Biochemist: The target is an aerobactin siderophore biosynthesis IucA/IucC-like C-terminal domain-containing protein from Bacillales, possibly just one domain of it.

Target sequence: MLSTFTPNEMSVLEEKYRLTYKTGTSDLSSQVSLLLNEDKLHLYLTEVKTKTKAANLSVAASLFVKRYSFAVLVALYSMSVMNKRMDFSADNLSIQTFDESDTIWLPSIKFERLHLSPALETDRLNWRREVLTEIFSNHIDVLFSYLTKVSKLSKRIMWENLYTYIVWMYSNLLADNHYVDQHHIIIDDFDWMTSIGKGDVFGEYIENPFLHFRSSIDSISILDGTPHKRITCCLSYLTESKGSFCKNCPIERKRRKE

Starting nanobody: QVQLQESGGGLVQTGGSLRLSCKASGRTSGVWMMAWSRQAPGKQREFVASIDTYYGDTYYSGSVKGRFTVSRDNAKETVYLQMNDLKPEDSAVYYCAASNDIDAGYSLSRYAYWGRGTQVTVSS

Predicted structure:
Amino acid sequence: MLSTFTPNEMSVLEEKYRLTYKTGTSDLSSQVSLLLNEDKLHLYLTEVKTKTKAANLSVAASLFVKRYSFAVLVALYSMSVMNKRMDFSADNLSIQTFDESDTIWLPSIKFERLHLSPALETDRLNWRREVLTEIFSNHIDVLFSYLTKVSKLSKRIMWENLYTYIVWMYSNLLADNHYVDQHHIIIDDFDWMTSIGKGDVFGEYIENPFLHFRSSIDSISILDGTPHKRITCCLSYLTESKGSFCKNCPIERKRRKE
Amino acid sequence: QVQLQESGGGLVQTGGSLRLSCKASGRTSGVWMMAWSRQAPGKQREFVASIDTYYGDTYYSGSVKGRFTVSRDNAKETVYLQMNDLKPEDSAVYYCAASNDIDAGYSLSRYAYWGRGTQVTVSS
Repeated sequence: MLSTFTPNEMSVLEEKYRLTYKTGTSDLSSQVSLLLNEDKLHLYLTEVKTKTKAANLSVAASLFVKRYSFAVLVALYSMSVMNKRMDFSADNLSIQTFDESDTIWLPSIKFERLHLSPALETDRLNWRREVLTEIFSNHIDVLFSYLTKVSKLSKRIMWENLYTYIVWMYSNLLADNHYVDQHHIIIDDFDWMTSIGKGDVFGEYIENPFLHFRSSIDSISILDGTPHKRITCCLSYLTESKGSFCKNCPIERKRRKE
Repeated sequence: QVQLQESGGGLVQTGGSLRLSCKASGRTSGVWMMAWSRQAPGKQREFVASIDTYYGDTYYSGSVKGRFTVSRDNAKETVYLQMNDLKPEDSAVYYCAASNDIDAGYSLSRYAYWGRGTQVTVSS
């Protein structure tokens, strides 16, 4: 039996994770299926580059991945909090940009169909694997391949950009007592997705692409006070005032050593 | 709810140094970003520096880059602003802020929690 988000769930997703029902009016609005085309993606990233004052298409692609990560977050919220699967096909997803007066590009994510399919009672582990395969191998990795072709941005940067947003959402869920009854599932889903799940869930990978971004193999506390190191540079210092330089950026660390 | 308490403000001569502290209390486990802002008399509040709690990545306004350093001690739930080579135009009330918004950055409107501020006065 199909279901939908409750009003309270919809409010959380809209306010924290950038879900929208509305269609944007900007040229930076697009159905995702249209972006799975090299020429159309190139034009789209050129518009992103212009809007964000990005230095090149690689920087624009890096920002695109950060913004599009919210689509993944909505689907993961549904999986871990509600035990329900969303349709993550490219023809069901669109990027919606509303505010052209702001120099910061922060679009919303629209799912054309919001029907949710519940987990199978007897086999949640296989159901989770199928949900994550649909999100990553069948959608995100395909999109990342197009982004690499068009922008030359490495997939490793893209996966770490996405990882950062996943950590952020799961940290929010574990810090919020509204989800205390789901904390065990939330922890298990995060650990499986970021370490235990095999590479084929994510694409044509021998090894899970998230594995080496974890600060420690035995660290399940994503809220502890231990400093974490970012492995790749997110390139954010190349889009705004040159004073917005990240101290822990791998490029800056390498520069100081030389 | 998150409560923020600044300390360390005071009077200092041009070229001098001060270190501000901001202690966070309450439900701090959900805080992703902490920031410093400042407001001089008759001026709008402006972004100074921020730091995220996960990677410790720091961001600075152009006017303070190279002179100010933001840092954090998550165990003490405290953020610091080391201010060196102080100038009269640095005189302001300095406010600590916190946010759960991963994209808050330099956008002060995205910070939900604010301290009461601490005065910094730089004399010539």

How does this design sit?

Structural biologist: Every structure and binding effect here is predicted rather than measured. Numbering runs sequentially along each chain, without an antibody scheme. In CDR3, I102 rests against target T164, Y165 and W168, while D103 forms a salt bridge with target R67. CDR1's W32 also meets target W168, and CDR2's Y54 and Y55 lie along the target loop around H228.

Biochemist: The first trial changes Y to N at position 55 and D to M at 57 in CDR2, and I to W at 102 in CDR3. What happens?

Structural biologist: It ranks lower than the start. Y55 hydrogen-bonded to target T164 and lay against H228 through R230, while D57 touched target C246. Asparagine offers less surface, and tryptophan may crowd I102's site, but the variant has no reliable placement to confirm either idea.

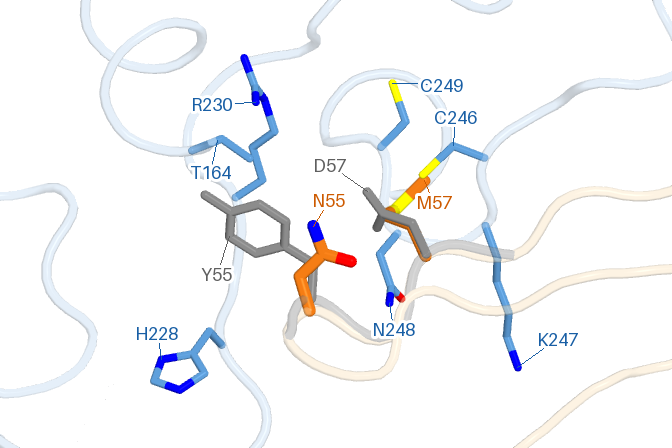
Y to N at 55 and D to M at 57 near target T164, H228 and C246, with old side chains gray, new ones orange and target residues blue. Here and below, any dashes link polar atoms that lie close in one sampled model; only those that persist from model to model count as bonds in the text.

Biochemist: What about R to Q at position 27 in CDR1, Y to N at 55 and D to V at 103?

Structural biologist: Predicted binding is reduced, and the pose is uncertain. R27 had no consistent contact. Valine cannot reproduce D103's salt bridge to target R67 or its hydrogen bond to target Y165, though losing Y55's ring could also matter.

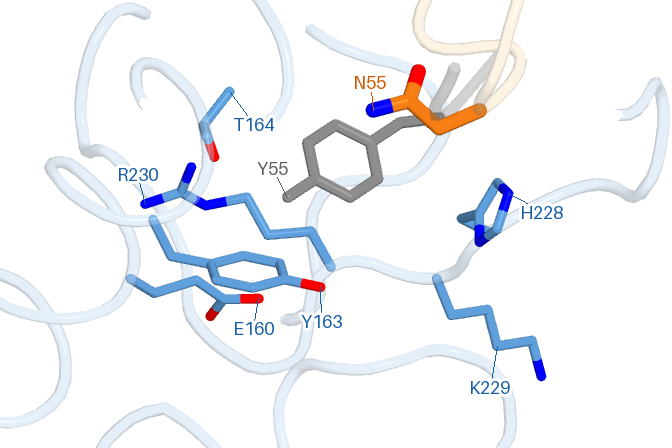
Y to N at 55, overlaid on the earlier pose near target T164, H228 and R230.

Biochemist: And Y to D at position 54, G to K at 56 and I to V at 102?

Structural biologist: This variant ranks lower, with no dependable pose. Y54 leaned on target V167 and H228, and G56's backbone hydrogen-bonded to target N248. Aspartate and valine give up nonpolar surface, while lysine may not fit where glycine did.

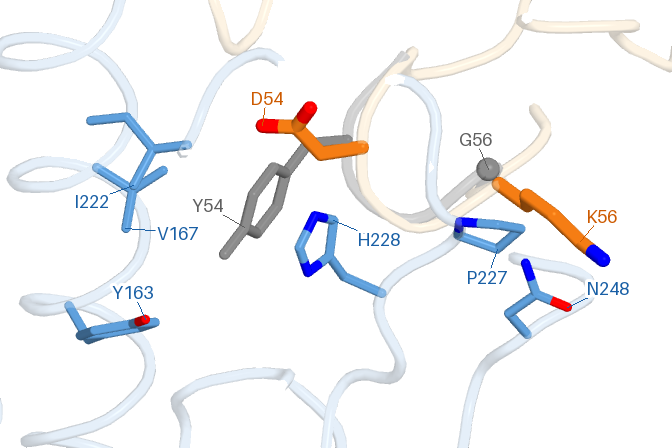
Y to D at 54 and G to K at 56, overlaid near target V167, H228 and N248.

Biochemist: Suppose we change Y to W at position 59 in CDR2, N to D at 100 in CDR3 and I to T at 102?

Structural biologist: It is predicted to bind more weakly, and its placement is unresolved. Y59 only grazed the target, but N100 hydrogen-bonded to target W168 and N172. Aspartate lacks the amide's donor group, and threonine is probably a poorer partner than isoleucine for the aromatic rings around position 102.

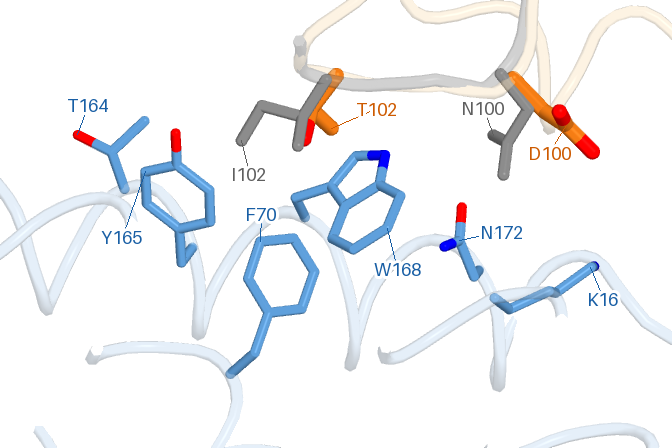
I to T at 102 and N to D at 100, overlaid near target Y165, W168 and N172.

Biochemist: How about R to V at position 27, W to L at 32 and R to T at 110 in CDR3?

Structural biologist: Predicted binding is reduced, with no trustworthy pose. R110 touched target L106 but sat near the like-charged target R18. Threonine removes that charge, so any relief may be outweighed by lost surface, there or where W32 met target W168.

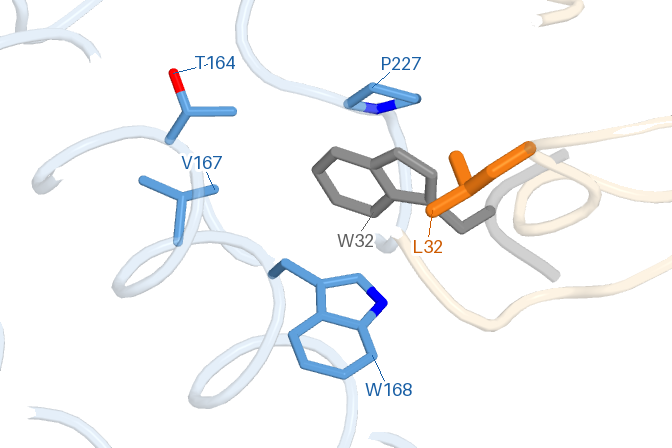
W to L at 32 near target W168 and P227.

Biochemist: Within CDR3, what do Y to S at position 106, S to L at 107 and S to R at 109 do?

Structural biologist: Predicted binding is improved, making this the running best. Y106 lay against target I104, which serine only brushes. L107 now covers that residue, where S107 had no steady contact, and position 109 still has none. Leucine suits this nonpolar spot, though no mutation can be credited alone.

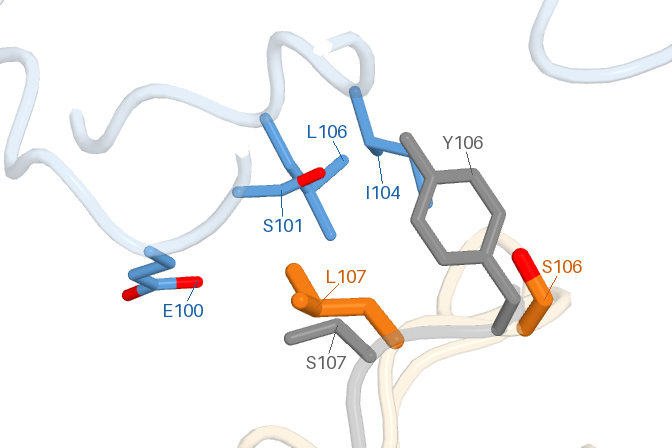
Y to S at 106 and S to L at 107 near target I104 and L106.

Biochemist: With those carried forward, what of Y to I at position 55, Y to F at 59 and D to P at 101 in CDR3?

Structural biologist: It ranks far lower than the running best, and cannot be placed reliably. In that design, Y55 touches target T164, Y59 touches target K242, and D101 pairs with target R18. Proline removes that charge and may distort the loop.

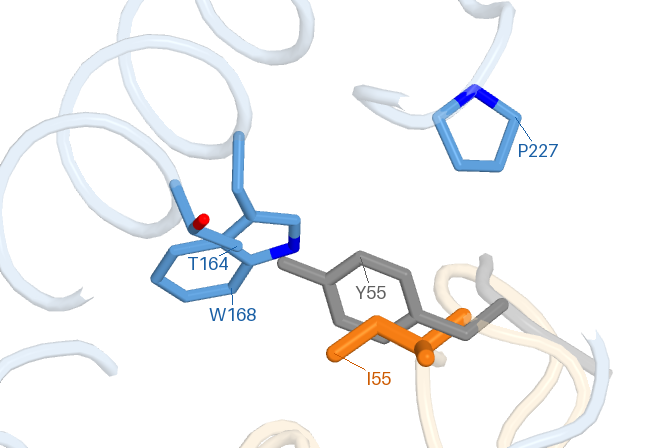
Y to I at 55, overlaid near target T164, W168 and P227.

Biochemist: And Y to N at position 54, D to E at 57 and A to G at 104 in CDR3?

Structural biologist: It is predicted to bind more weakly. The binder shifts, and E57 trades contact with target C246 for a salt bridge to target K66 and a hydrogen bond to S236. N54 and G104 only skim the surface, and R110 loses its hold on target L106. A new salt bridge does not guarantee a net gain.

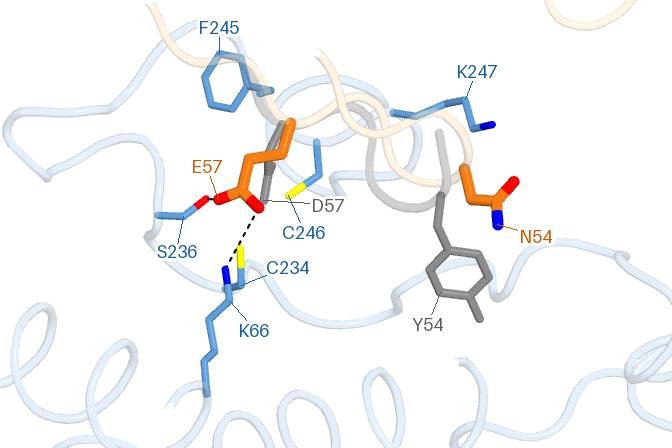
Y to N at 54 and D to E at 57 near target K66, S236 and C246.

Biochemist: What follows from S to A at position 29 in CDR1, N to L at 100 and L to N at 107?

Structural biologist: Predicted binding is greatly reduced, leaving the pose in doubt. S29 had no steady partner, and N100 only brushed target K16 in the running best. Putting a polar amide in place of L107, against target I104, is one plausible cost.

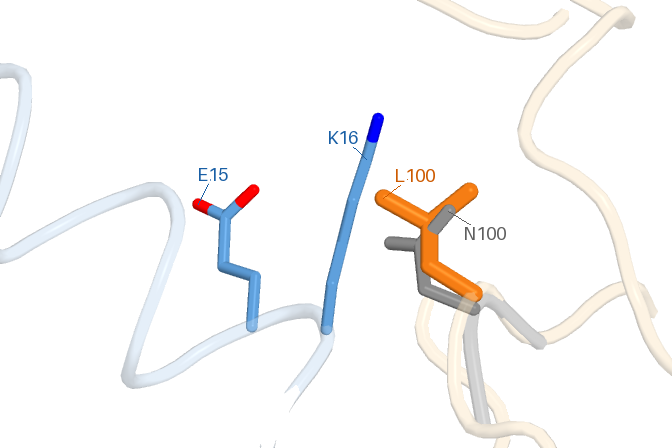
N to L at 100, overlaid near target E15 and K16.

Biochemist: Take Y to N at position 54, G to Y at 56 and R to T at 110. How does that fare?

Structural biologist: It ranks much lower, without a credible pose. Y54 and G56 made only glancing contacts, so those explain little. Tyrosine may be too bulky at 56, and threonine may not reach target L106 as R110 did.

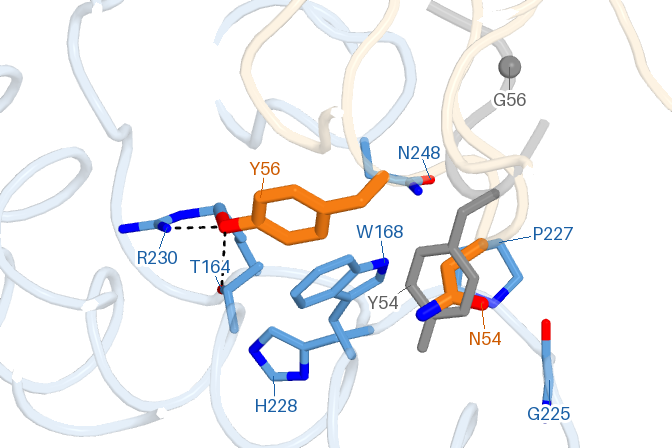
Y to N at 54 and G to Y at 56 near target P227, H228 and N248.

Biochemist: What about D to N at position 57, S to N at 106 and R to Q at 110?

Structural biologist: Predicted binding is reduced. The pose moves, yet N57 still meets target C246 and N106 still grazes target I104. Q110 sheds the charge near target R18 but keeps little contact with target L106, suggesting that neutrality there is not enough.

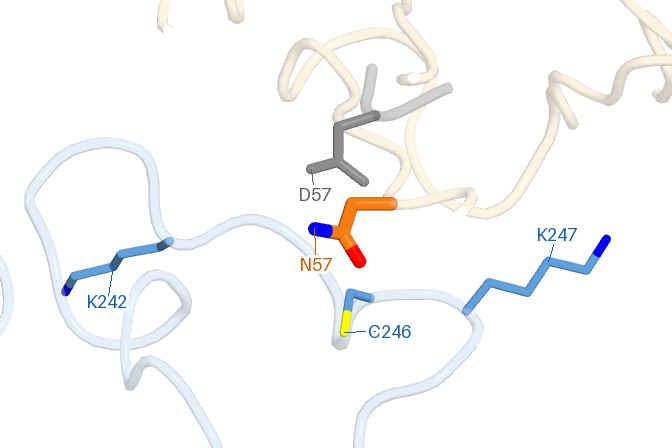
D to N at 57 near target K242, C246 and K247.

Biochemist: And Y to F at position 55, G to R at 56 and D to E at 103?

Structural biologist: It is predicted to bind far more weakly, with no settled placement. D103 paired with target R18 and R67 and hydrogen-bonded to target Y165; the longer glutamate may misplace that charge. Position 55 also loses its hydroxyl, and arginine at 56 could repel nearby target K247.

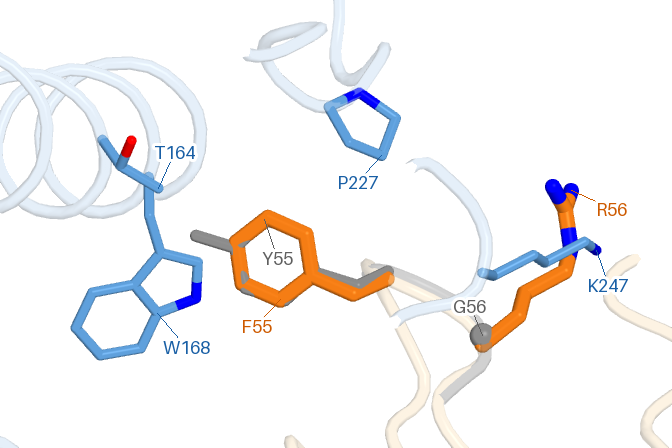
Y to F at 55 and G to R at 56, overlaid near target T164 and K247.

Biochemist: What comes of G to L at position 30 in CDR1, D to N at 52 in CDR2 and R to Y at 110?

Structural biologist: It ranks far higher and becomes the running best. Y110 lies against target R18 and L106, plausibly replacing repulsion with an aromatic face that suits both. L30 newly brushes target N172, and position 52 still lacks a steady contact. The binder also shifts: W32 gains target P227, and Y54 gains target T164 and a hydrogen bond to the H228 backbone, while Y55 leaves target T164 and D57 leaves C246. The gain belongs to the mutations together.

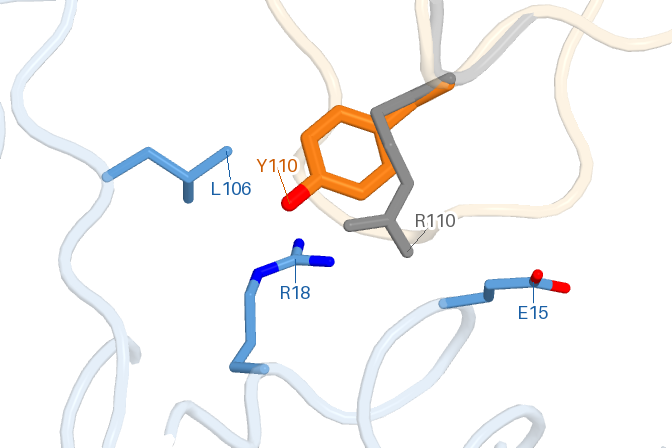
R to Y at 110 near target E15, R18 and L106.

Biochemist: Building on that, what of T to V at position 53 in CDR2, Y to N at 54 and N to E at 100?

Structural biologist: Predicted binding is reduced. Y54 was nestled among target T164, P227, H228, R230 and K247; asparagine keeps only P227. E100 gains a salt bridge to target K16 but loses the hydrogen bond to N172, and position 53 stays out of contact. As the pose shifts, L30 settles against target N172 and A175, but Y55 loses target K66 and C234, and I102 loses F70.

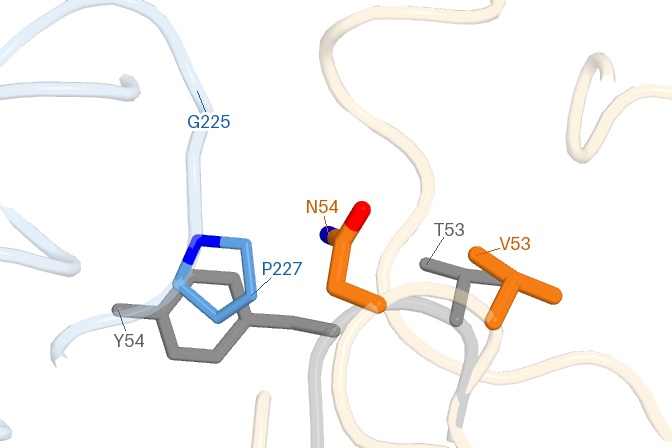
Y to N at 54 and T to V at 53 near target G225 and P227.

Biochemist: And S to G at position 29, T to S at 53 and Y to A at 54?

Structural biologist: It ranks far lower. G29 and S53 make only faint contacts, and A54 merely grazes target T164 and H228. Y55 moves onto target T164 and R230, but W32 loses target P227, I102 loses F70 and L107 loses target E100. Removing the ring at 54 is the likeliest cause, though it is not isolated.

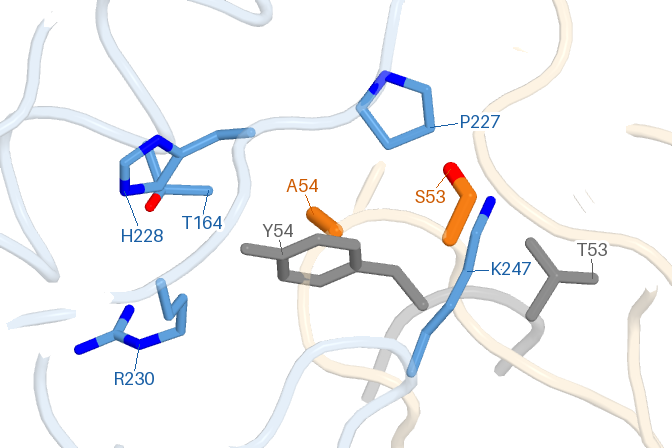
Y to A at 54 and T to S at 53 near target T164, H228 and K247.

Biochemist: Which design is best overall?

Structural biologist: The one carrying L30, N52, S106, L107, R109 and Y110. It ranks far higher than the start, with a confidently predicted interface.

Final nanobody: QVQLQESGGGLVQTGGSLRLSCKASGRTSLVWMMAWSRQAPGKQREFVASINTYYGDTYYSGSVKGRFTVSRDNAKETVYLQMNDLKPEDSAVYYCAASNDIDAGSLLRYYAYWGRGTQVTVSS

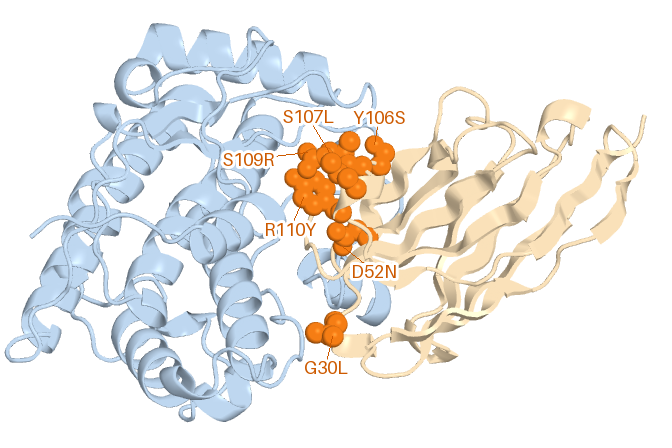
The final complex, target pale blue and binder pale orange, with side chains that differ from the start as orange spheres.

Biochemist: So what does this target want?

Structural biologist: The predictions favor aromatic and nonpolar side chains over its exposed surfaces: W32 on target W168 and P227, Y54 between target T164 and the H228 loop, and Y55 on target K66 and C234. In CDR3, they favor I102 against target F70, Y165 and W168, L107 on target I104, and Y110 across target R18 and L106.

Around these, they favor matched polar groups. Binder D101 and D103 pair with target R18 and R67, and binder R109 and K65 with target E100 and E240. Binder N100 hydrogen-bonds to target N172, and binder S106 to target S101 and T103.

They disfavor shrinking Y54, enlarging G56, or replacing Y55, N100, I102 or D103 with the residues tried, and suggest avoiding positive charge beside target R18. Since every trial combines mutations, each preference remains an inference.